# Mutating a minibinder against RelE

The target is the bacterial addiction module toxin RelE.

Target sequence: MRPQAELDIDEAYRWYEMQRDGLGDAFLQSVSDALERIKENPDGYQLIDGQKRRVLLHGFPYSLFFTIVDETVAVLGCFHASRNPTVWKKRR

Starting binder sequence: NNSNRRLIINLKPKPGEPVFTFENGPYEVRLIWDKDKDGRDIYIVEIILVRGGKEKVLKRRKVKKKDSVRIAFAFAREVILIVANQ

A model of the two together, with the target as the first chain:
């Protein structure tokens, strides 16, 4: 099982920067805002399978997928809304 | 090889502790919230090499809060390149 959230975010960032200067920075701000929302209420995000939760990014068609263990959140991935669910369901 | 990569958020950091950690093999990128001597919030991004239980700071940058996550991801990209070239 491979944790790849940082690579997912980097790929999206690079793609948005190719579209327009500063759009990748806006994407990362949306990621930062989502991480803050998780921190404020981690259990407030609905389980989408056994132990995985999802938060939508505001302003971008992406979601962060994560799990919670004690005082720690592990971000499993960041996927475009149109991606096949099997991609994120394989992440542990 | 992505098997040793993790993105971890500490939900209740104390001053001087990482809020945010990217792990990549023996490397970590840490976003740290801390207080300066005047009690003001400061944010620091570091690249750390962990070997044999010891930590070596390879790069350290004090950053503004609003830039902190973007710079942490930039450092994480630097580590991806370091690992890929070994």
């Amino acid at each position: 099982m491979r944790p790849q959230a940082e690579l997912d975010i980097d790929e999206a960032y690079r793609w948005y920067e190719m579209q327009r200067d500063g759009l990748g920075d806006a994407f990362l701000q949306s990621v930062s805002d989502a991480l803050e929302r998780i921190k404020e209420n981690p259990d407030g995000y609905q389980l989408i399978d056994g132990q995985k939760r999802r938060v939508l990014l505001h302003g971008f068609p992406y979601s962060l997928f994560f799990t919670i263990v004690d005082e720690t959140v592990a971000v499993l991935g960041c996927f475009h809304a149109s991606r096949n669910p099997t991609v994120w369901k394989k992440r542990r | 090889n992505n098997s040793n990569r993790r993105l971890i958020i500490n939900l209740k950091p104390k001053p001087g502790e990482p809020v945010f950690t990217f792990e990549n093999g023996p490397y970590e990128v840490r976003l740290i919230w801390d207080k300066d001597k005047d009690g003001r919030d400061i944010y620091i991004v570091e690249i750390i090499l962990v070997r044999g239980g010891k930590e070596k700071v390879l790069k350290r940058r004090k950053v503004k809060k609003k830039d902190s996550v973007r710079i942490a991801f930039a450092f994480a990209r630097e580590v991806i390149l370091i690992v890929a070239n070994q």

All structures and binding effects here are computed predictions, not measurements.

## Trial 1

Problem: How does predicted binding shift, if at all, with the binder mutations Arg5 to Met and Ile9 to Glu?

Solution: It shifts downward, and the starting design remains the incumbent. Ile9, on the binder's first strand, rests against target Leu35, Lys39 and Val73 and hydrogen bonds to Val73, backbone to backbone. Binder loop residue Arg5 only grazes the target. The variant cannot be placed reliably. A charge in the largely nonpolar site around position 9 is the likelier cause, though neither mutation is tested alone.

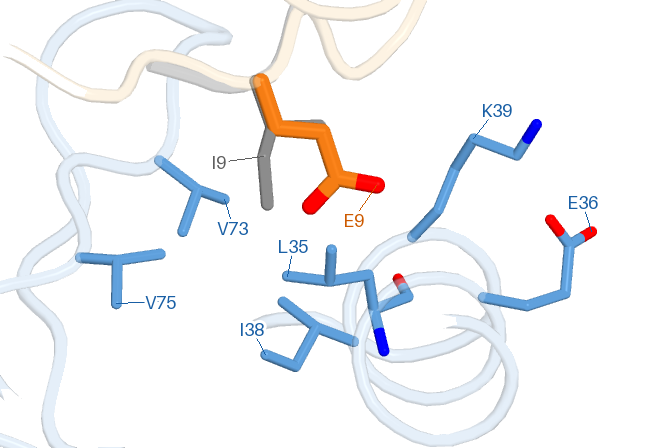
Ile9 to Glu, with the old side chain gray, the new one orange, and target residues including Leu35, Lys39 and Val73 blue. Dashes in these pictures mark polar contacts in a single prediction; a bond that most other predictions lack is treated as absent in the text.

## Trial 2

Problem: Is predicted binding better after Lys12 to Asn and Arg77 to Asp, or not?

Solution: It is worse, so the incumbent stays. Binder loop residue Lys12 touches target Glu71, while Arg77, on the binder's helix, forms a salt bridge with target Asp10 and leans on Tyr13. The variant's placement is uncertain, but an aspartate facing Asp10 would plausibly turn attraction into repulsion.

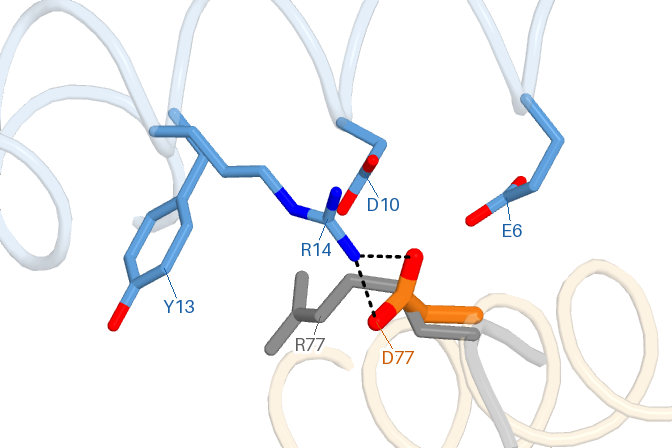
Arg77 to Asp, with target Asp10, Tyr13 and Arg14.

## Trial 3

Problem: Does pairing Ile9 to Leu with Leu81 to Asp improve predicted binding, or is it a liability?

Solution: It improves predicted binding, and both mutations are carried forward. Binder Leu9 keeps the contacts that isoleucine makes. On the helix, Leu81 has no lasting partner, whereas Asp81 forms a salt bridge with target Arg14. The close approach of like charges between binder Arg77 and Arg14 also disappears. Better charge matching may explain the gain, although Leu9 could contribute.

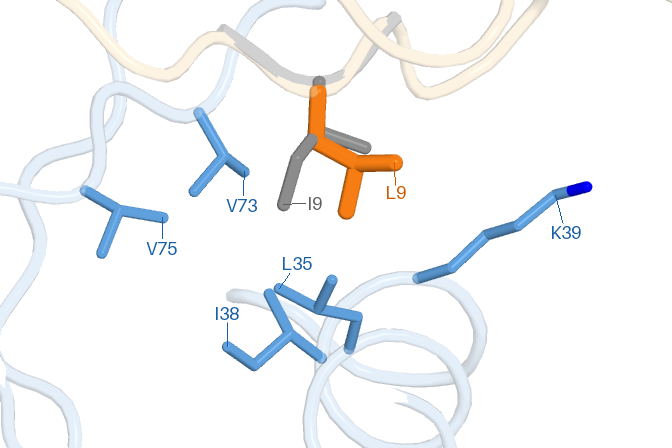
Ile9 to Leu, with target Leu35, Lys39 and Val73.

## Trial 4

Problem: Which way, if any, does modelled binding shift with Leu9 to Asn and Lys12 to Tyr?

Solution: It shifts sharply downward, and the incumbent stays. Binder Leu9 nestles among target Leu35, Lys39 and Val73, and Lys12 meets target Glu71. No dependable bound arrangement emerges for the variant. As in trial 1, a polar residue at position 9 is suspect, though the tyrosine may also cost something.

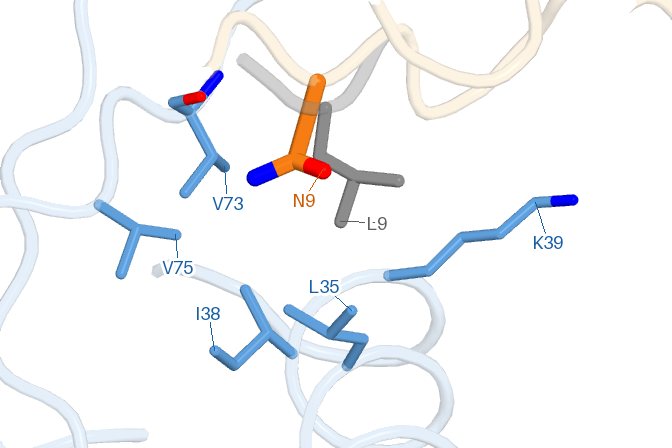
Leu9 to Asn, overlaid on the incumbent's pose, with target Leu35, Lys39 and Val73.

## Trial 5

Problem: Is binding expected to be better after Arg5 to Trp and Ile80 to Met, or not?

Solution: It is expected to be worse, and neither mutation is kept. Binder Arg5 lies against target Leu7, whereas tryptophan touches and hydrogen bonds to target Asp8. At helix position 80, both isoleucine and methionine contact target Asp10. These contacts do not explain the decline.

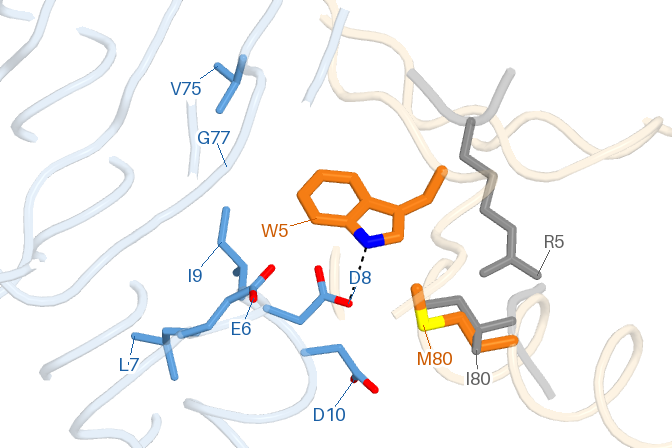
Arg5 to Trp and Ile80 to Met, with target Leu7, Asp8 and Asp10.

## Trial 6

Problem: Does Phe20 to Leu improve computed binding, or is it a liability?

Solution: It improves computed binding and joins the incumbent. Position 20, on the binder's second strand, touches target Leu35 with either side chain. Elsewhere, binder Leu9 now reaches target Ile38, and binder Arg70 reaches target Asp25. The gain belongs to this lone mutation, perhaps because the smaller leucine preserves the hydrophobic contact while letting the binder settle closer.

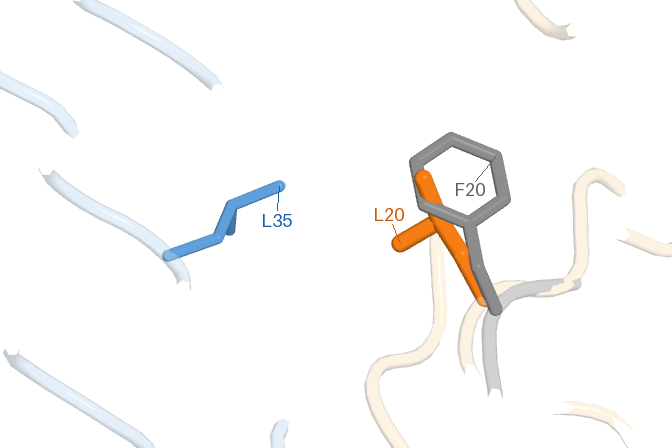
Phe20 to Leu, with target Leu35.

## Trial 7

Problem: How does predicted binding move, if at all, with Arg5 to Trp and Leu11 to Thr?

Solution: It moves downward, so the incumbent stands. Binder loop residue Leu11 fits against target Lys39, Pro42, Glu71 and Val73. Threonine keeps the backbone hydrogen bond with Glu71 and also bonds to that backbone through its side chain, but packs only against Lys39. Trp5 engages target Gln4, Glu6 and Leu7 more fully than arginine, and binder Ile8 gains target Ala74. Lost packing at position 11 may outweigh these additions, although Trp5 also features in the decline of trial 5.

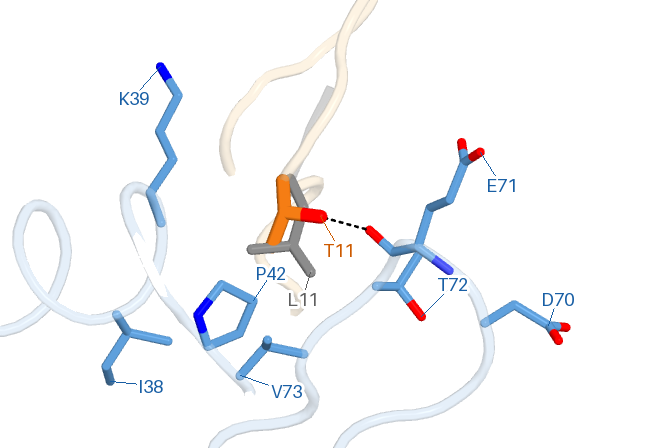
Leu11 to Thr, with target Lys39, Pro42, Glu71 and Val73.

## Trial 8

Problem: Is modelled binding better after Ser3 to Tyr, or not?

Solution: It is essentially unchanged, and the incumbent keeps serine. Neither side chain makes a persistent target contact from this loop near the binder's amino terminus, so the aromatic ring probably has nothing to add.

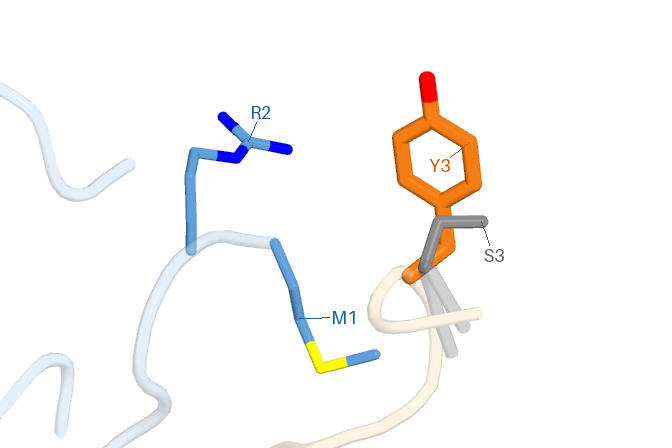
Ser3 to Tyr, with target Met1 and Arg2.

## Trial 9

Problem: Do Leu11 to Arg and Val69 to Ser improve predicted binding, or are they a liability?

Solution: They are a large predicted liability and are dropped. Binder Leu11 occupies the patch around target Lys39, Pro42 and Val73, while helix residue Val69 touches target Ser32. The variant finds no convincing position on the target. Arginine may suit the patch poorly, bringing a long, positively charged side chain near Lys39, but the serine's share is unknown.

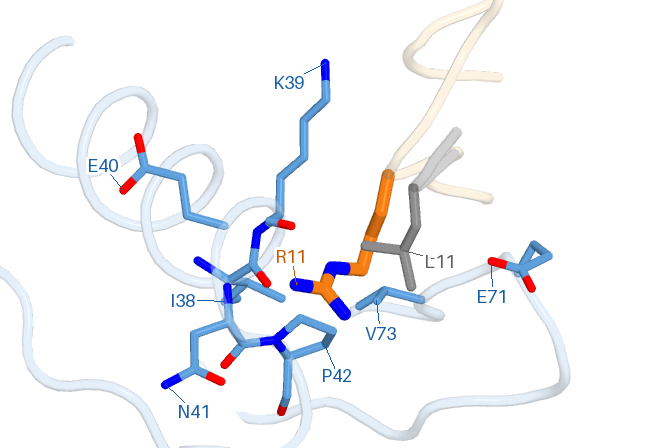
Leu11 to Arg, overlaid on the incumbent's pose, with target Lys39, Pro42, Glu71 and Val73.

## Trial 10

Problem: What shift in computed binding, if any, follows Leu9 to Arg and Leu11 to Gln?

Solution: It shifts far downward, leaving the incumbent in place. Together these binder leucines cover target Leu35, Ile38, Lys39, Pro42 and Val73. The variant's contacts are too uncertain to read. Polar replacements probably sacrifice hydrophobic packing, and may unsettle the backbone pairing with target Glu71 and Val73.

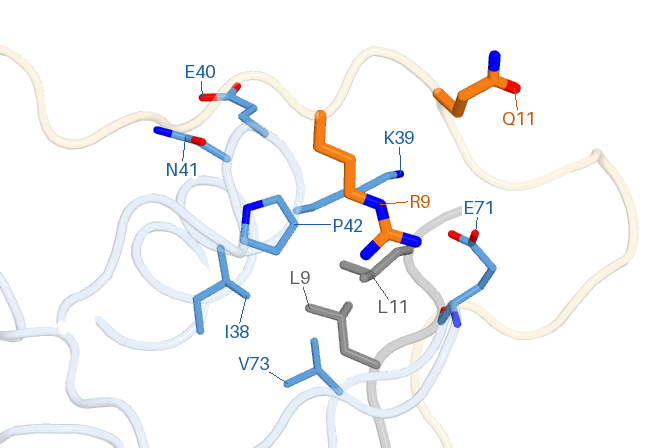
Leu9 to Arg and Leu11 to Gln, overlaid on the incumbent's pose, with target Ile38, Lys39, Pro42 and Val73.

## Trial 11

Problem: Is predicted binding better after Asn24 to Leu, or not?

Solution: It is about the same, and the mutation is not kept. Asn24, on the binder's second strand, just brushes target Glu6, while leucine rests against Pro3 and Glu6. Extra contact brings no clear benefit here, possibly because a partly charged surface offers leucine little.

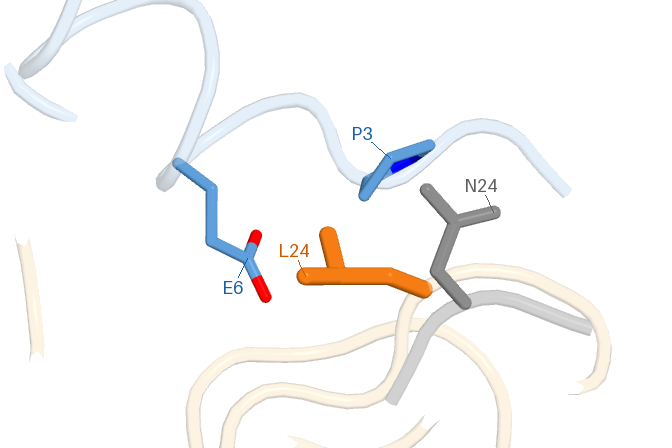
Asn24 to Leu, with target Pro3 and Glu6.

## Trial 12

Problem: Do Arg6 to Gln and Phe22 to Asn improve modelled binding, or are they a liability?

Solution: Neither; they are predicted to be roughly neutral, and the incumbent stays. Binder loop position 6 has no stable target contact before or after. On the second strand, Asn22 touches target Glu6 as phenylalanine does, and binder Phe73 now reaches Glu6 too. The ring at position 22 appears dispensable.

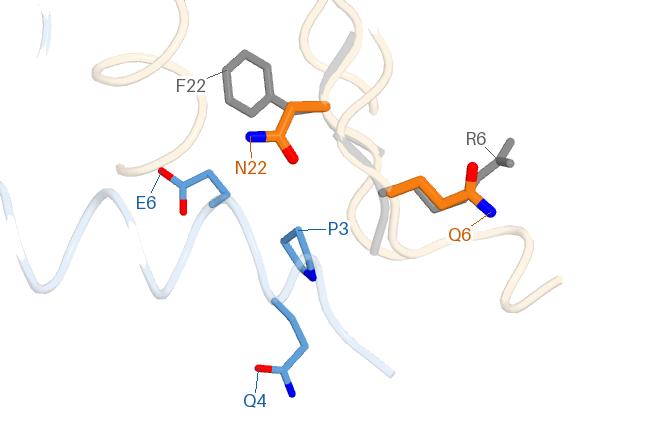
Phe22 to Asn and Arg6 to Gln, with target Pro3, Gln4 and Glu6.

## Trial 13

Problem: How is binding expected to shift, if at all, with Leu7 to Ile and Leu11 to Asp?

Solution: It is expected to fall steeply, so both are discarded. Leu7, on the binder's first strand, contacts target Ala5 and Val75 and pairs with the Val75 backbone. The variant yields no trustworthy complex. Aspartate at position 11 would replace leucine's packing with a negative charge near target Glu71, a likely penalty, though isoleucine's different branching could also matter.

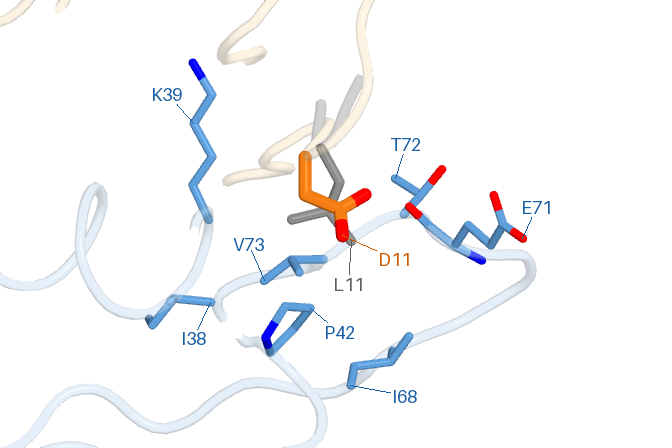
Leu11 to Asp, with target Lys39, Pro42, Glu71 and Val73.

## Trial 14

Problem: Is computed binding better after Arg70 to Ala and Phe73 to Gln, or not?

Solution: It is far worse, and the incumbent holds. From the binder's helix, Phe73 spans target Ile9, Leu28 and Val31, whereas glutamine reaches only Leu28. Ala70 gives up arginine's contact with target Asp25, and binder Leu9 loses target Leu35. Removing the ring from a hydrophobic patch probably hurts, but the effects of the two mutations cannot be separated.

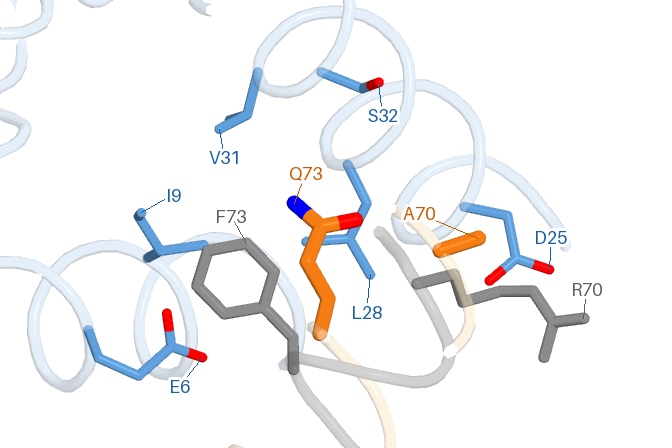
Phe73 to Gln and Arg70 to Ala, with target Ile9, Asp25, Leu28 and Val31.

## Trial 15

Problem: Do Val69 to Asn and Ala74 to His improve predicted binding, or are they a liability?

Solution: They improve it, and both helix mutations enter the incumbent. Asn69 retains valine's contact with target Ser32 and adds hydrogen bonds to Ser32 and Glu36. Where Ala74 has no consistent partner, His74 lies against target Tyr13 and Leu28 and hydrogen bonds to Asp25. Binder Phe73 trades target Ile9 for Ser32, and binder Leu9 loses target Leu35. The new interactions around the hydrophobic patch seem to outweigh those losses, with either mutation or both responsible.

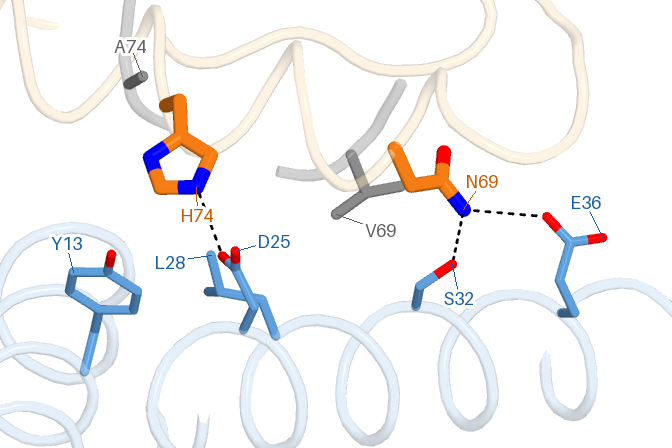
Val69 to Asn and Ala74 to His, with target Tyr13, Asp25, Leu28, Ser32 and Glu36.

## Trial 16

Problem: How does modelled binding shift, if at all, with Ile8 to Thr and Arg77 to Ser?

Solution: It shifts upward, and both are kept. On the binder's first strand, Ile8 only skims target Thr72 and Val73, whereas Thr8 sits against Thr72 and Ala74. Ser77 exchanges arginine's salt bridge with target Asp10 and contact with Tyr13 for hydrogen bonds to Asp10 and Arg14. A small, neutral hydroxyl may suit these oppositely charged neighbors.

Elsewhere, binder Arg5 gains target Ala74, and binder Arg6 touches target Pro3 and hydrogen bonds to the Met1 backbone. Binder Leu9 and Phe73 lose target Ile38 and Ser32, respectively. Neither mutation can be credited alone.

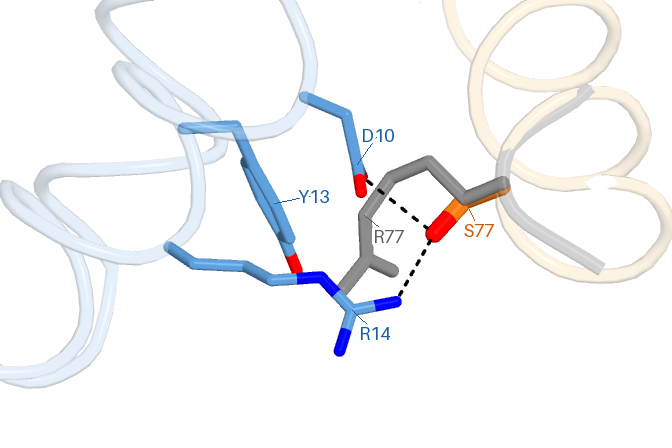
Arg77 to Ser, with target Asp10, Tyr13 and Arg14.

## The final design

The best design overall is the incumbent after trial 16, which is predicted to bind far better than the start and has a confidently modelled interface. It carries Ile8 to Thr, Ile9 to Leu, Phe20 to Leu, Val69 to Asn, Ala74 to His, Arg77 to Ser and Leu81 to Asp.

Final binder sequence: NNSNRRLTLNLKPKPGEPVLTFENGPYEVRLIWDKDKDGRDIYIVEIILVRGGKEKVLKRRKVKKKDSNRIAFHFASEVIDIVANQ

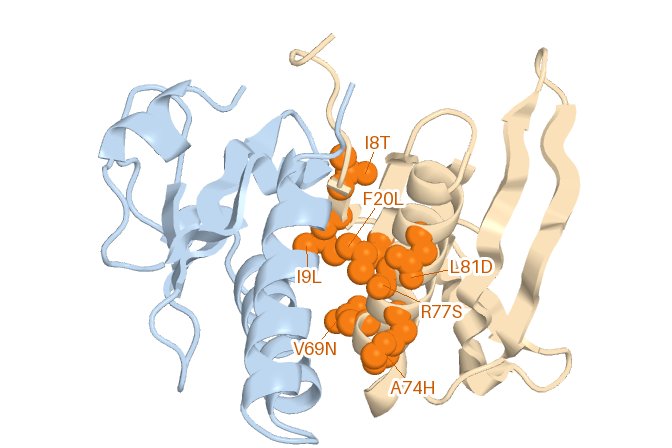
The final complex, with the target pale blue, the binder pale orange, and side chains that differ from the start as orange spheres.

## What this target wants from a binder

The predictions favor a binder whose positions 7, 9 and 11 pair with the backbone of target Val75, Val73 and Glu71 while presenting hydrophobic side chains, all leucine in the best design. Against target Leu35, they prefer leucine to phenylalanine at binder position 20, the only gain traced to a single mutation.

On the binder's helix, they favor Phe73 over target Leu28 and Val31, surrounded by polar residues with matching partners: Asn69 for target Ser32 and Glu36, Arg70 and His74 for target Asp25, Ser77 for target Asp10 and Arg14, and Asp81 for target Arg14. These preferences, like that for Thr8 on the first strand, rest on paired mutations and are less certain individually.

The predictions argue against polar or charged residues at binder positions 9 and 11, aspartate at 77, and removing Arg70 and Phe73 together. Both variants with tryptophan at position 5 also fare worse, while the mutations tried at positions 3, 6, 22 and 24 make little predicted difference.